User: The target is an effector-binding domain-containing protein: MRFHSDELTAVRRGHLVPEQLEDWVPSACAVVAEHLRHHGIAPTGYPFARWHPLPGGVIEAEAGFPVRAPIANTGEIEASSLPAGPVLAVWHTDPDEKLPLSYHAVQDWLETEEAVATGDSWEIYHDLPTCYRVGTRIEIVQPILFPTASPHRN

The starting nanobody, numbered sequentially: QVQLVESGGGLVQAGGTLKLSCAASGSTGSFYLLAWYRQAPGKQRELVASITSSGSTNYADSVKGRFTISKDNAENTLYLRMNSLKPEDTAVYYCKAESGFGKFDFDYWGQGTQVTVSS

In silico complex, binder last:
Amino acid sequence: MRFHSDELTAVRRGHLVPEQLEDWVPSACAVVAEHLRHHGIAPTGYPFARWHPLPGGVIEAEAGFPVRAPIANTGEIEASSLPAGPVLAVWHTDPDEKLPLSYHAVQDWLETEEAVATGDSWEIYHDLPTCYRVGTRIEIVQPILFPTASPHRN
Amino acid sequence: QVQLVESGGGLVQAGGTLKLSCAASGSTGSFYLLAWYRQAPGKQRELVASITSSGSTNYADSVKGRFTISKDNAENTLYLRMNSLKPEDTAVYYCKAESGFGKFDFDYWGQGTQVTVSS
């Protein structure tokens, strides 16, 4: 568990079905990287992706890079952010292990520690240069909170 | 869109050799597991061999020592070399790829290739 600072990002968004994410995420990161390079903006960290389920089996996804200052929106590339606060970080480093097992570990931890998720998780891809699954060092970051100590009355 | 296309099946005499291929297309080709399955008439589909992303292999007891699974990452192709073939190896052979993204799992199957081993 660690504390995440407010983090500004530059992202591309998409509305996808889950099967499309494997191709879409690296492409989105590449588009954002080229945009940042063209404008002389250095990323402040590794590429990431975050997604939200929508009705009808559609996912709203965002992928891109953290940045030092808000970028100008272009309709294709947008300014966004990742929330500050306590987070659980889980590493996925085994290329043969299915990634959902790491998400199960997040859920088990939440139940054991009586913590609640405060928003969607995101994945940080530590193995450059581009591909979602080239290399295996993926950091899953789940924002959390601890709602209460046990309430007592005398 | 991932598509798997098997080839290399056919008719062969007992004791013979075949090499099956499975070409993957339509995706980055990043799979957790690639496998060969087979289904004889009237039987359930069974695992023959598998190979992980890191290259670890697994074989059904009935084919150990006779079959070899391998892959070519550059060509995105899975192979099954089958030696010392027996009539009981007669089946449709299917390629399977296990993939996923985030918390989602996806399985992909080929259409199959017929292997017939005559006595």

Advisor: All structures and outcomes here are computed, and none has been measured experimentally.

User: Binder G100, in CDR3, hydrogen-bonds through its backbone to target R133. What does G100S do?

Advisor: It is predicted to stabilize the complex and becomes the baseline. Serine packs against target K98 and P100 and hydrogen-bonds to the L99 backbone, while binder D105 gains a salt bridge with target K98. These probably outweigh the lost bonds to R133.

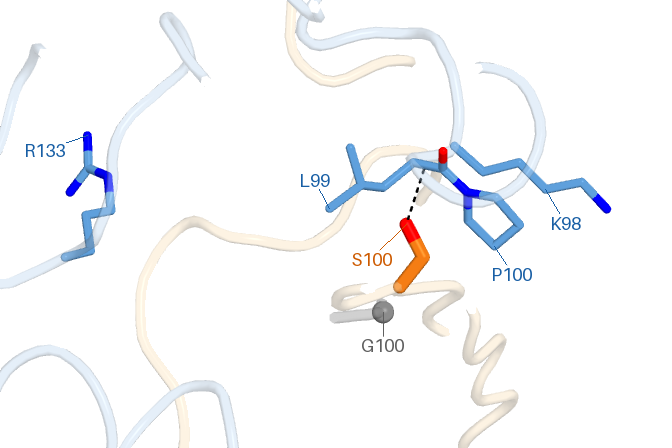
G100S beside target K98, L99, P100 and R133, with the old side chain gray, the new one orange and target residues blue. Throughout, dashed lines are the polar contacts of just the one model drawn; the text follows the consensus of the predictions, so the two can differ.

User: Binder K103 rests against target Y103. What about K103Y?

Advisor: It is predicted to be strongly deleterious and is dropped. No reliable pose emerges, so contacts cannot explain why.

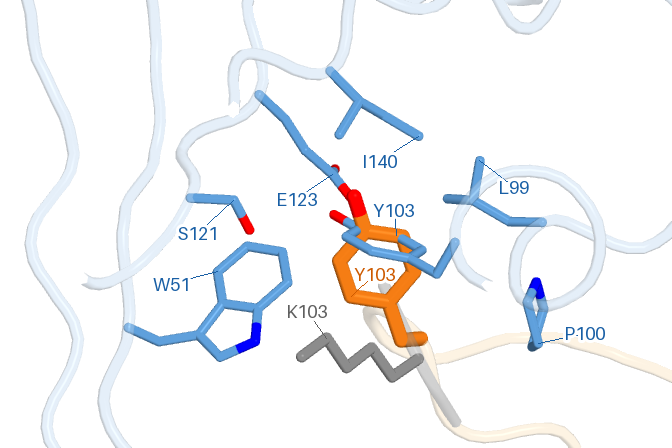
K103Y overlaid on the baseline pose, near target W51, P100 and Y103.

User: In CDR2, S53 touches target P95 and bonds through its backbone to D96, while S56 has no steady contact. And S53A/S56R?

Advisor: The pair comes out ahead in the prediction and joins the baseline. Alanine keeps both contacts, and arginine forms a salt bridge with target D96. That charge pairing is a plausible reason, though neither mutation is tested alone.

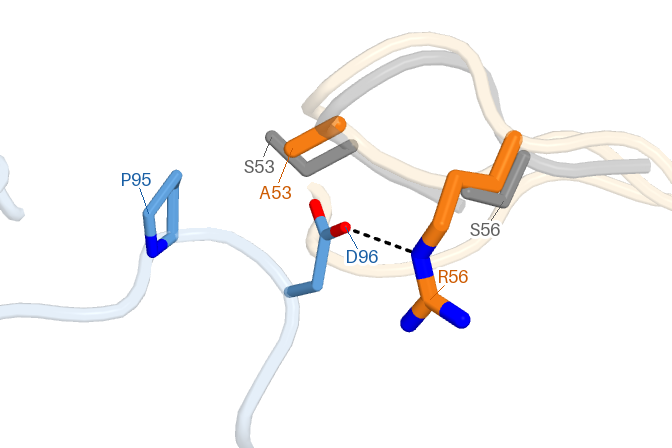
S53A/S56R with target P95 and D96.

User: G29, in CDR1, grazes target R133. How does G29A fare?

Advisor: It is predicted to be neutral and is not kept. Alanine only brushes target E22, Y132 and R133. Binder S27 and S30 gain hydrogen bonds to target D23 and E22, apparently without net benefit.

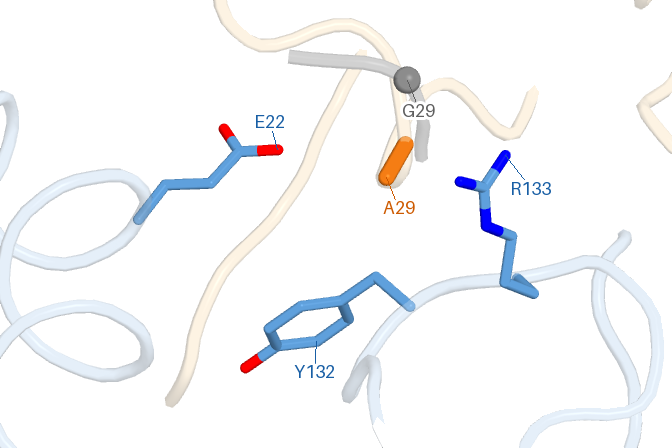
G29A near target E22, Y132 and R133.

User: Binder K103 still touches target Y103. What does K103Y do on the present baseline?

Advisor: This time it is computed to be favorable, and it is carried forward. Tyrosine packs against target W51 and Y103 and hydrogen-bonds to W51, so an aromatic ring seems to suit this patch. Only S53A/S56R separates the two attempts, and the contacts leave the reversal unexplained, which warrants caution.

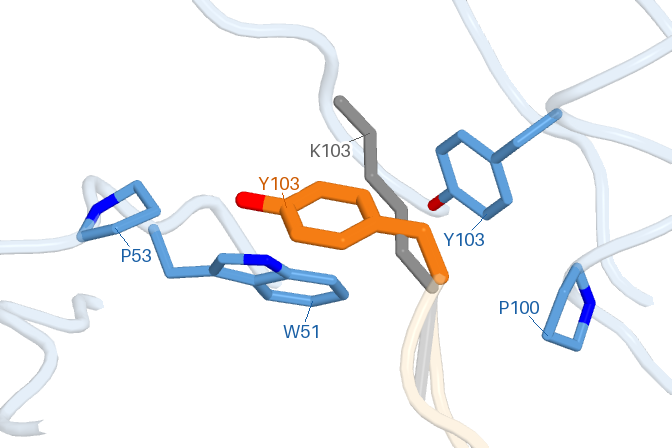
K103Y with target W51, P53, P100 and Y103.

User: S30 hydrogen-bonds to target E22, and F101 lies against target L21, E22, V25, W51, Y125 and V134. What about S30L/F101M?

Advisor: This mutant is predicted to destabilize the complex, so the baseline stays. Leucine loses the E22 bonds, and methionine no longer packs on target Y125 or V134. Either loss could be responsible.

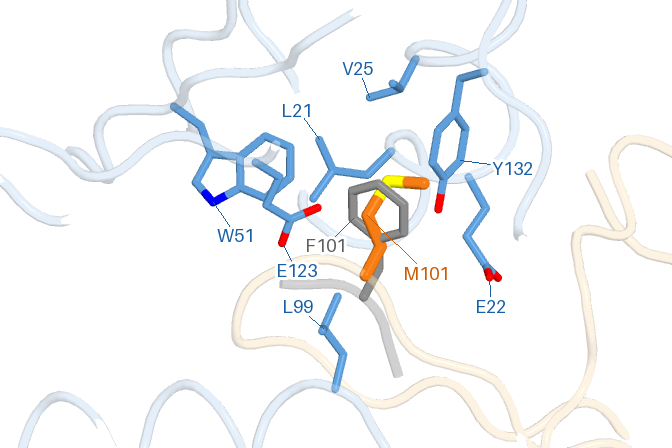
F101M with target L21, E22, V25 and W51.

User: And F101L alone, in that same largely hydrophobic pocket?

Advisor: It comes out behind in the prediction. Leucine keeps most contacts, trading target V134 for Y132, but binder Y103 loses its bond to target W51 and F104 its packing there. The larger ring may hold the neighboring residues in place.

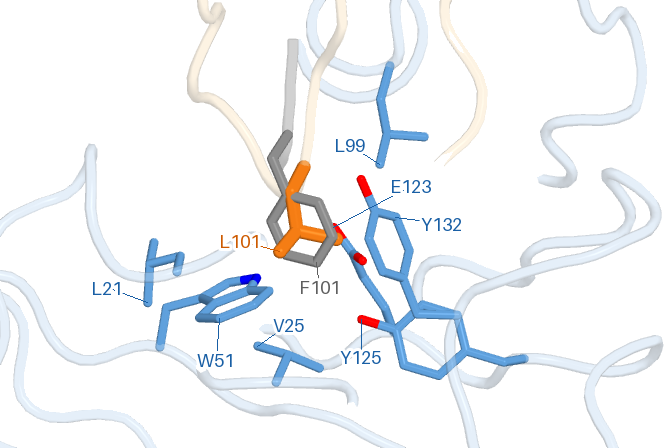
F101L with target L21, V25, W51, Y125 and Y132.

User: S30 bonds to target E22, and Y108, in CDR3, skims target E19. What comes of S30T/Y108L?

Advisor: The pair is computed to be very unfavorable. Without a dependable pose, neither mutation can be singled out.

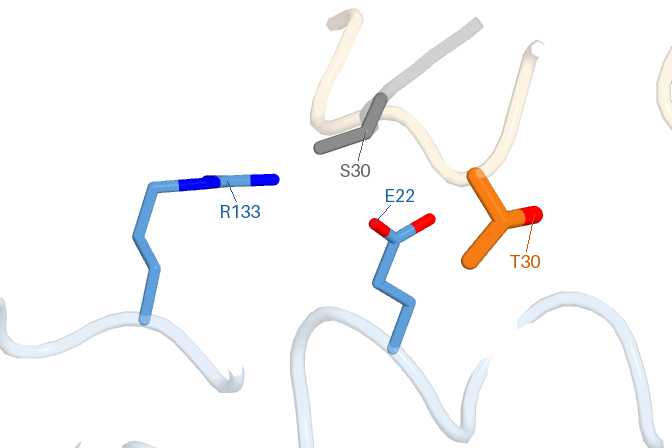
S30T overlaid on the baseline pose, near target E22 and R133.

User: A53 touches target P95, and its backbone bonds to D96. What about A53P?

Advisor: The prediction puts it far behind. Proline packs against both residues but loses the hydrogen bond. It lacks the backbone NH that serine and alanine offer, which is the likely cause.

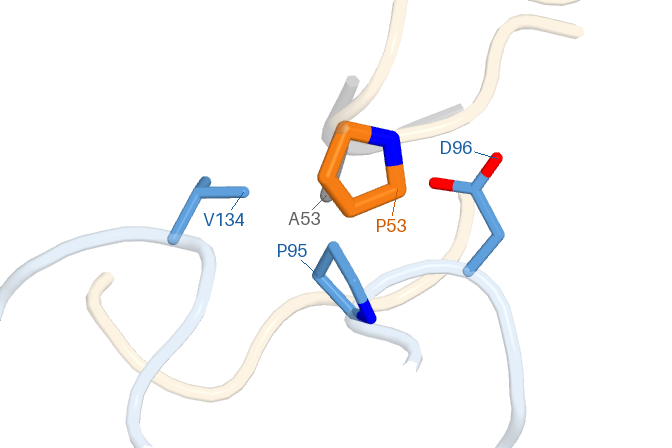
A53P with target P95, D96 and V134.

User: G102, in CDR3, lightly touches target W51, L99, P100, Y103 and E123. How does G102A do?

Advisor: It is predicted to be very harmful. Alanine packs on target W51, but binder Y103 loses its bond there, and F101 loses target Y125 and V134 while gaining Y132. Even a methyl group may crowd the loop.

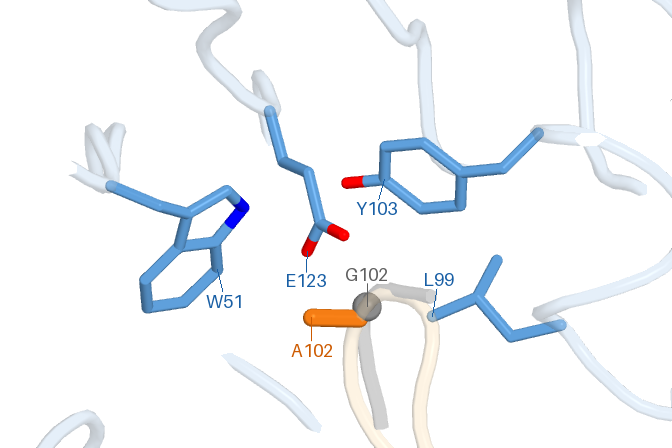
G102A with target W51, L99, Y103 and E123.

User: Nearby, F104 packs against target P18, L21, W51 and I59. What about G102P/F104L?

Advisor: This is predicted to destabilize the complex severely, and no trustworthy pose is found. Proline may distort the loop, but its effect cannot be separated from leucine's.

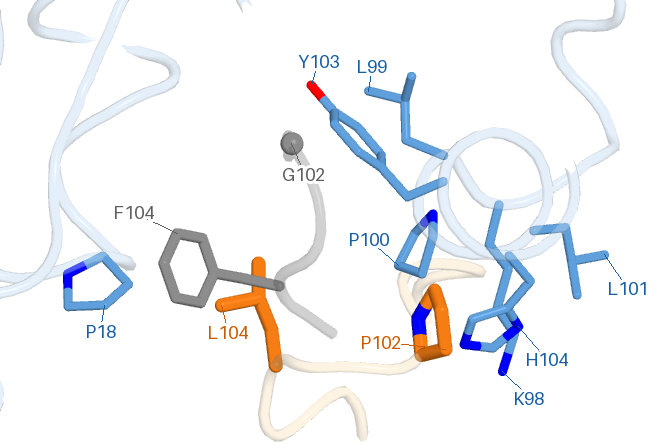
G102P/F104L overlaid on the baseline pose, near target P18, L99, P100 and Y103.

User: Binder Y103 packs on target W51 and Y103 and hydrogen-bonds to W51. And Y103E?

Advisor: It is computed to be unfavorable. Glutamate keeps the hydrogen bond and the contact with target Y103 but stops packing on W51, suggesting that the ring matters. The salt bridge from binder R56 also disappears.

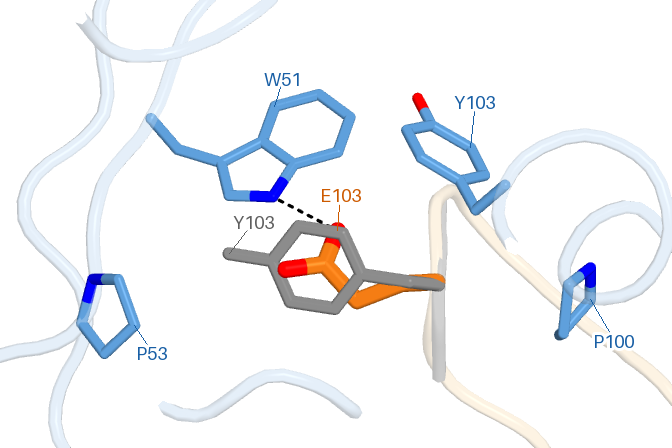
Y103E with target W51, P53, P100 and Y103.

User: Y32, in CDR1, lies along target D96, E97 and K98. What does Y32E do?

Advisor: It is predicted to be highly deleterious and yields no credible pose. Possibly the ring's packing is missed, or the acidic target D96 and E97 repel glutamate.

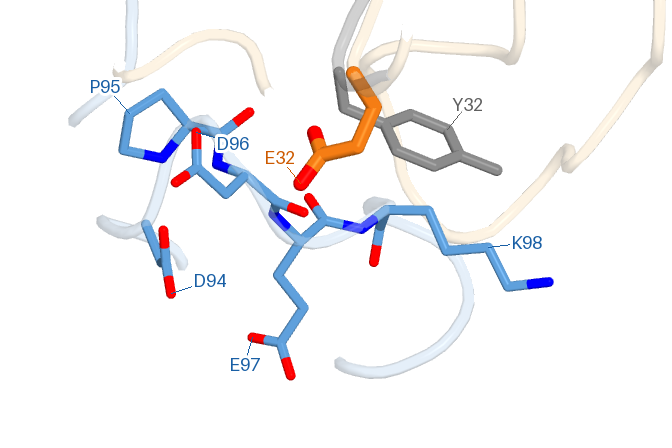
Y32E overlaid on the baseline pose, near target D96, E97 and K98.

User: F104 covers target P18, L21, W51 and I59. How does F104L fare alone?

Advisor: It comes out far behind in the prediction. Of those partners, leucine retains only P18, so it is probably too small to span this hydrophobic patch.

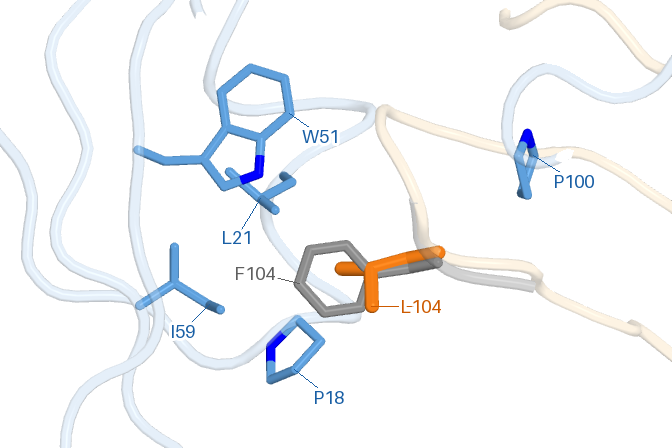
F104L with target P18, L21, W51 and I59.

User: S100 touches target K98 and P100 and bonds to the L99 backbone. What about S100D?

Advisor: It is computed to be strongly unfavorable. Aspartate gains a salt bridge with target R133 and hydrogen bonds to Y132, but loses K98, while binder F101 loses target Y125 and V134. The new polar contacts may pull the loop out of position.

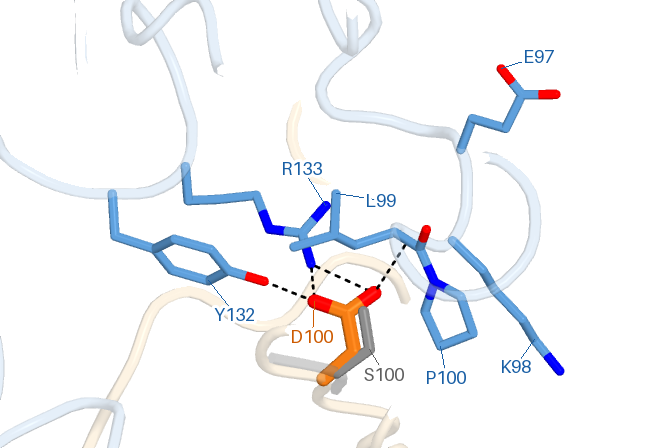
S100D with target K98, L99, P100, Y132 and R133.

User: S54, in CDR2, hydrogen-bonds to target D96 through both backbone and side chain. And S54Y?

Advisor: A large destabilization is predicted. Tyrosine packs on target P95 and D96 and keeps the backbone bond, but the side-chain bond is gone. Serine's short reach probably places its hydroxyl better.

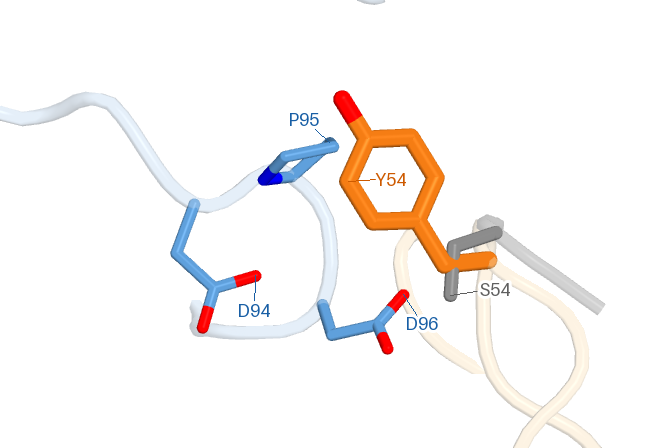
S54Y with target D94, P95 and D96.

User: Y108 just brushes target E19. What does Y108F do?

Advisor: It is predicted to be very harmful. Phenylalanine makes no steady contact, binder F101 loses target V134, and S100 gains a backbone bond to target R133. These small shifts do not explain so large an effect.

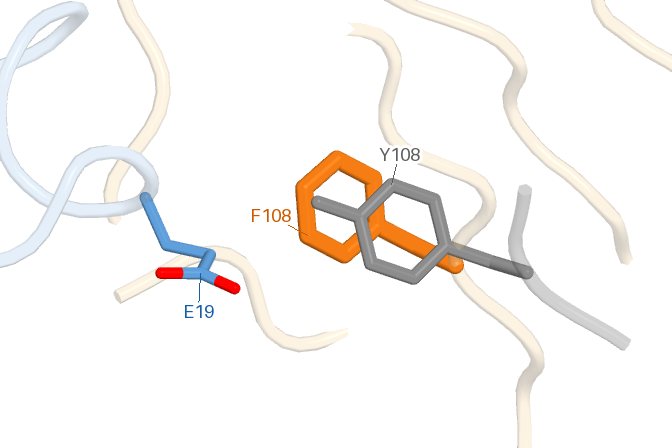
Y108F near target E19.

User: Which design is best overall, and what does this target want?

Advisor: The baseline carrying S53A/S56R/G100S/K103Y comes out far ahead of the start in the prediction, with a moderately confident interface: QVQLVESGGGLVQAGGTLKLSCAASGSTGSFYLLAWYRQAPGKQRELVASITASGRTNYADSVKGRFTISKDNAENTLYLRMNSLKPEDTAVYYCKAESSFGYFDFDYWGQGTQVTVSS

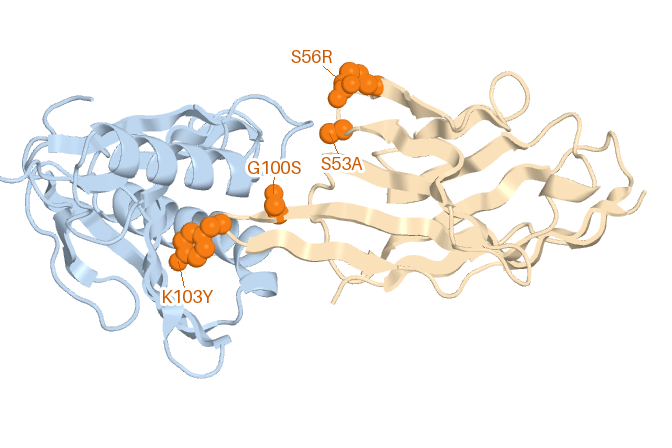
The final complex, with the target pale blue, the binder pale orange and side chains that differ from the start as orange spheres.

The predictions favor aromatic side chains at binder positions 101, 103 and 104, covering the patch around target L21 and W51, although the benefit of tyrosine at 103 depends on the background. Beside them, they favor serine at 100 and glycine at 102.

Around target D96, they favor hydrogen bonds from binder T52, S54 and the backbone at 53, with R56 supplying a positive charge and Y32 packing alongside. Binder S30 bonds to target E22, and D105 pairs with target K98.

They disfavor leucine at binder 101 or 104, acidic residues at 32, 100 or 103, proline at 53, and added bulk at 54 or 102. They also favor keeping Y108, for reasons the contacts leave open.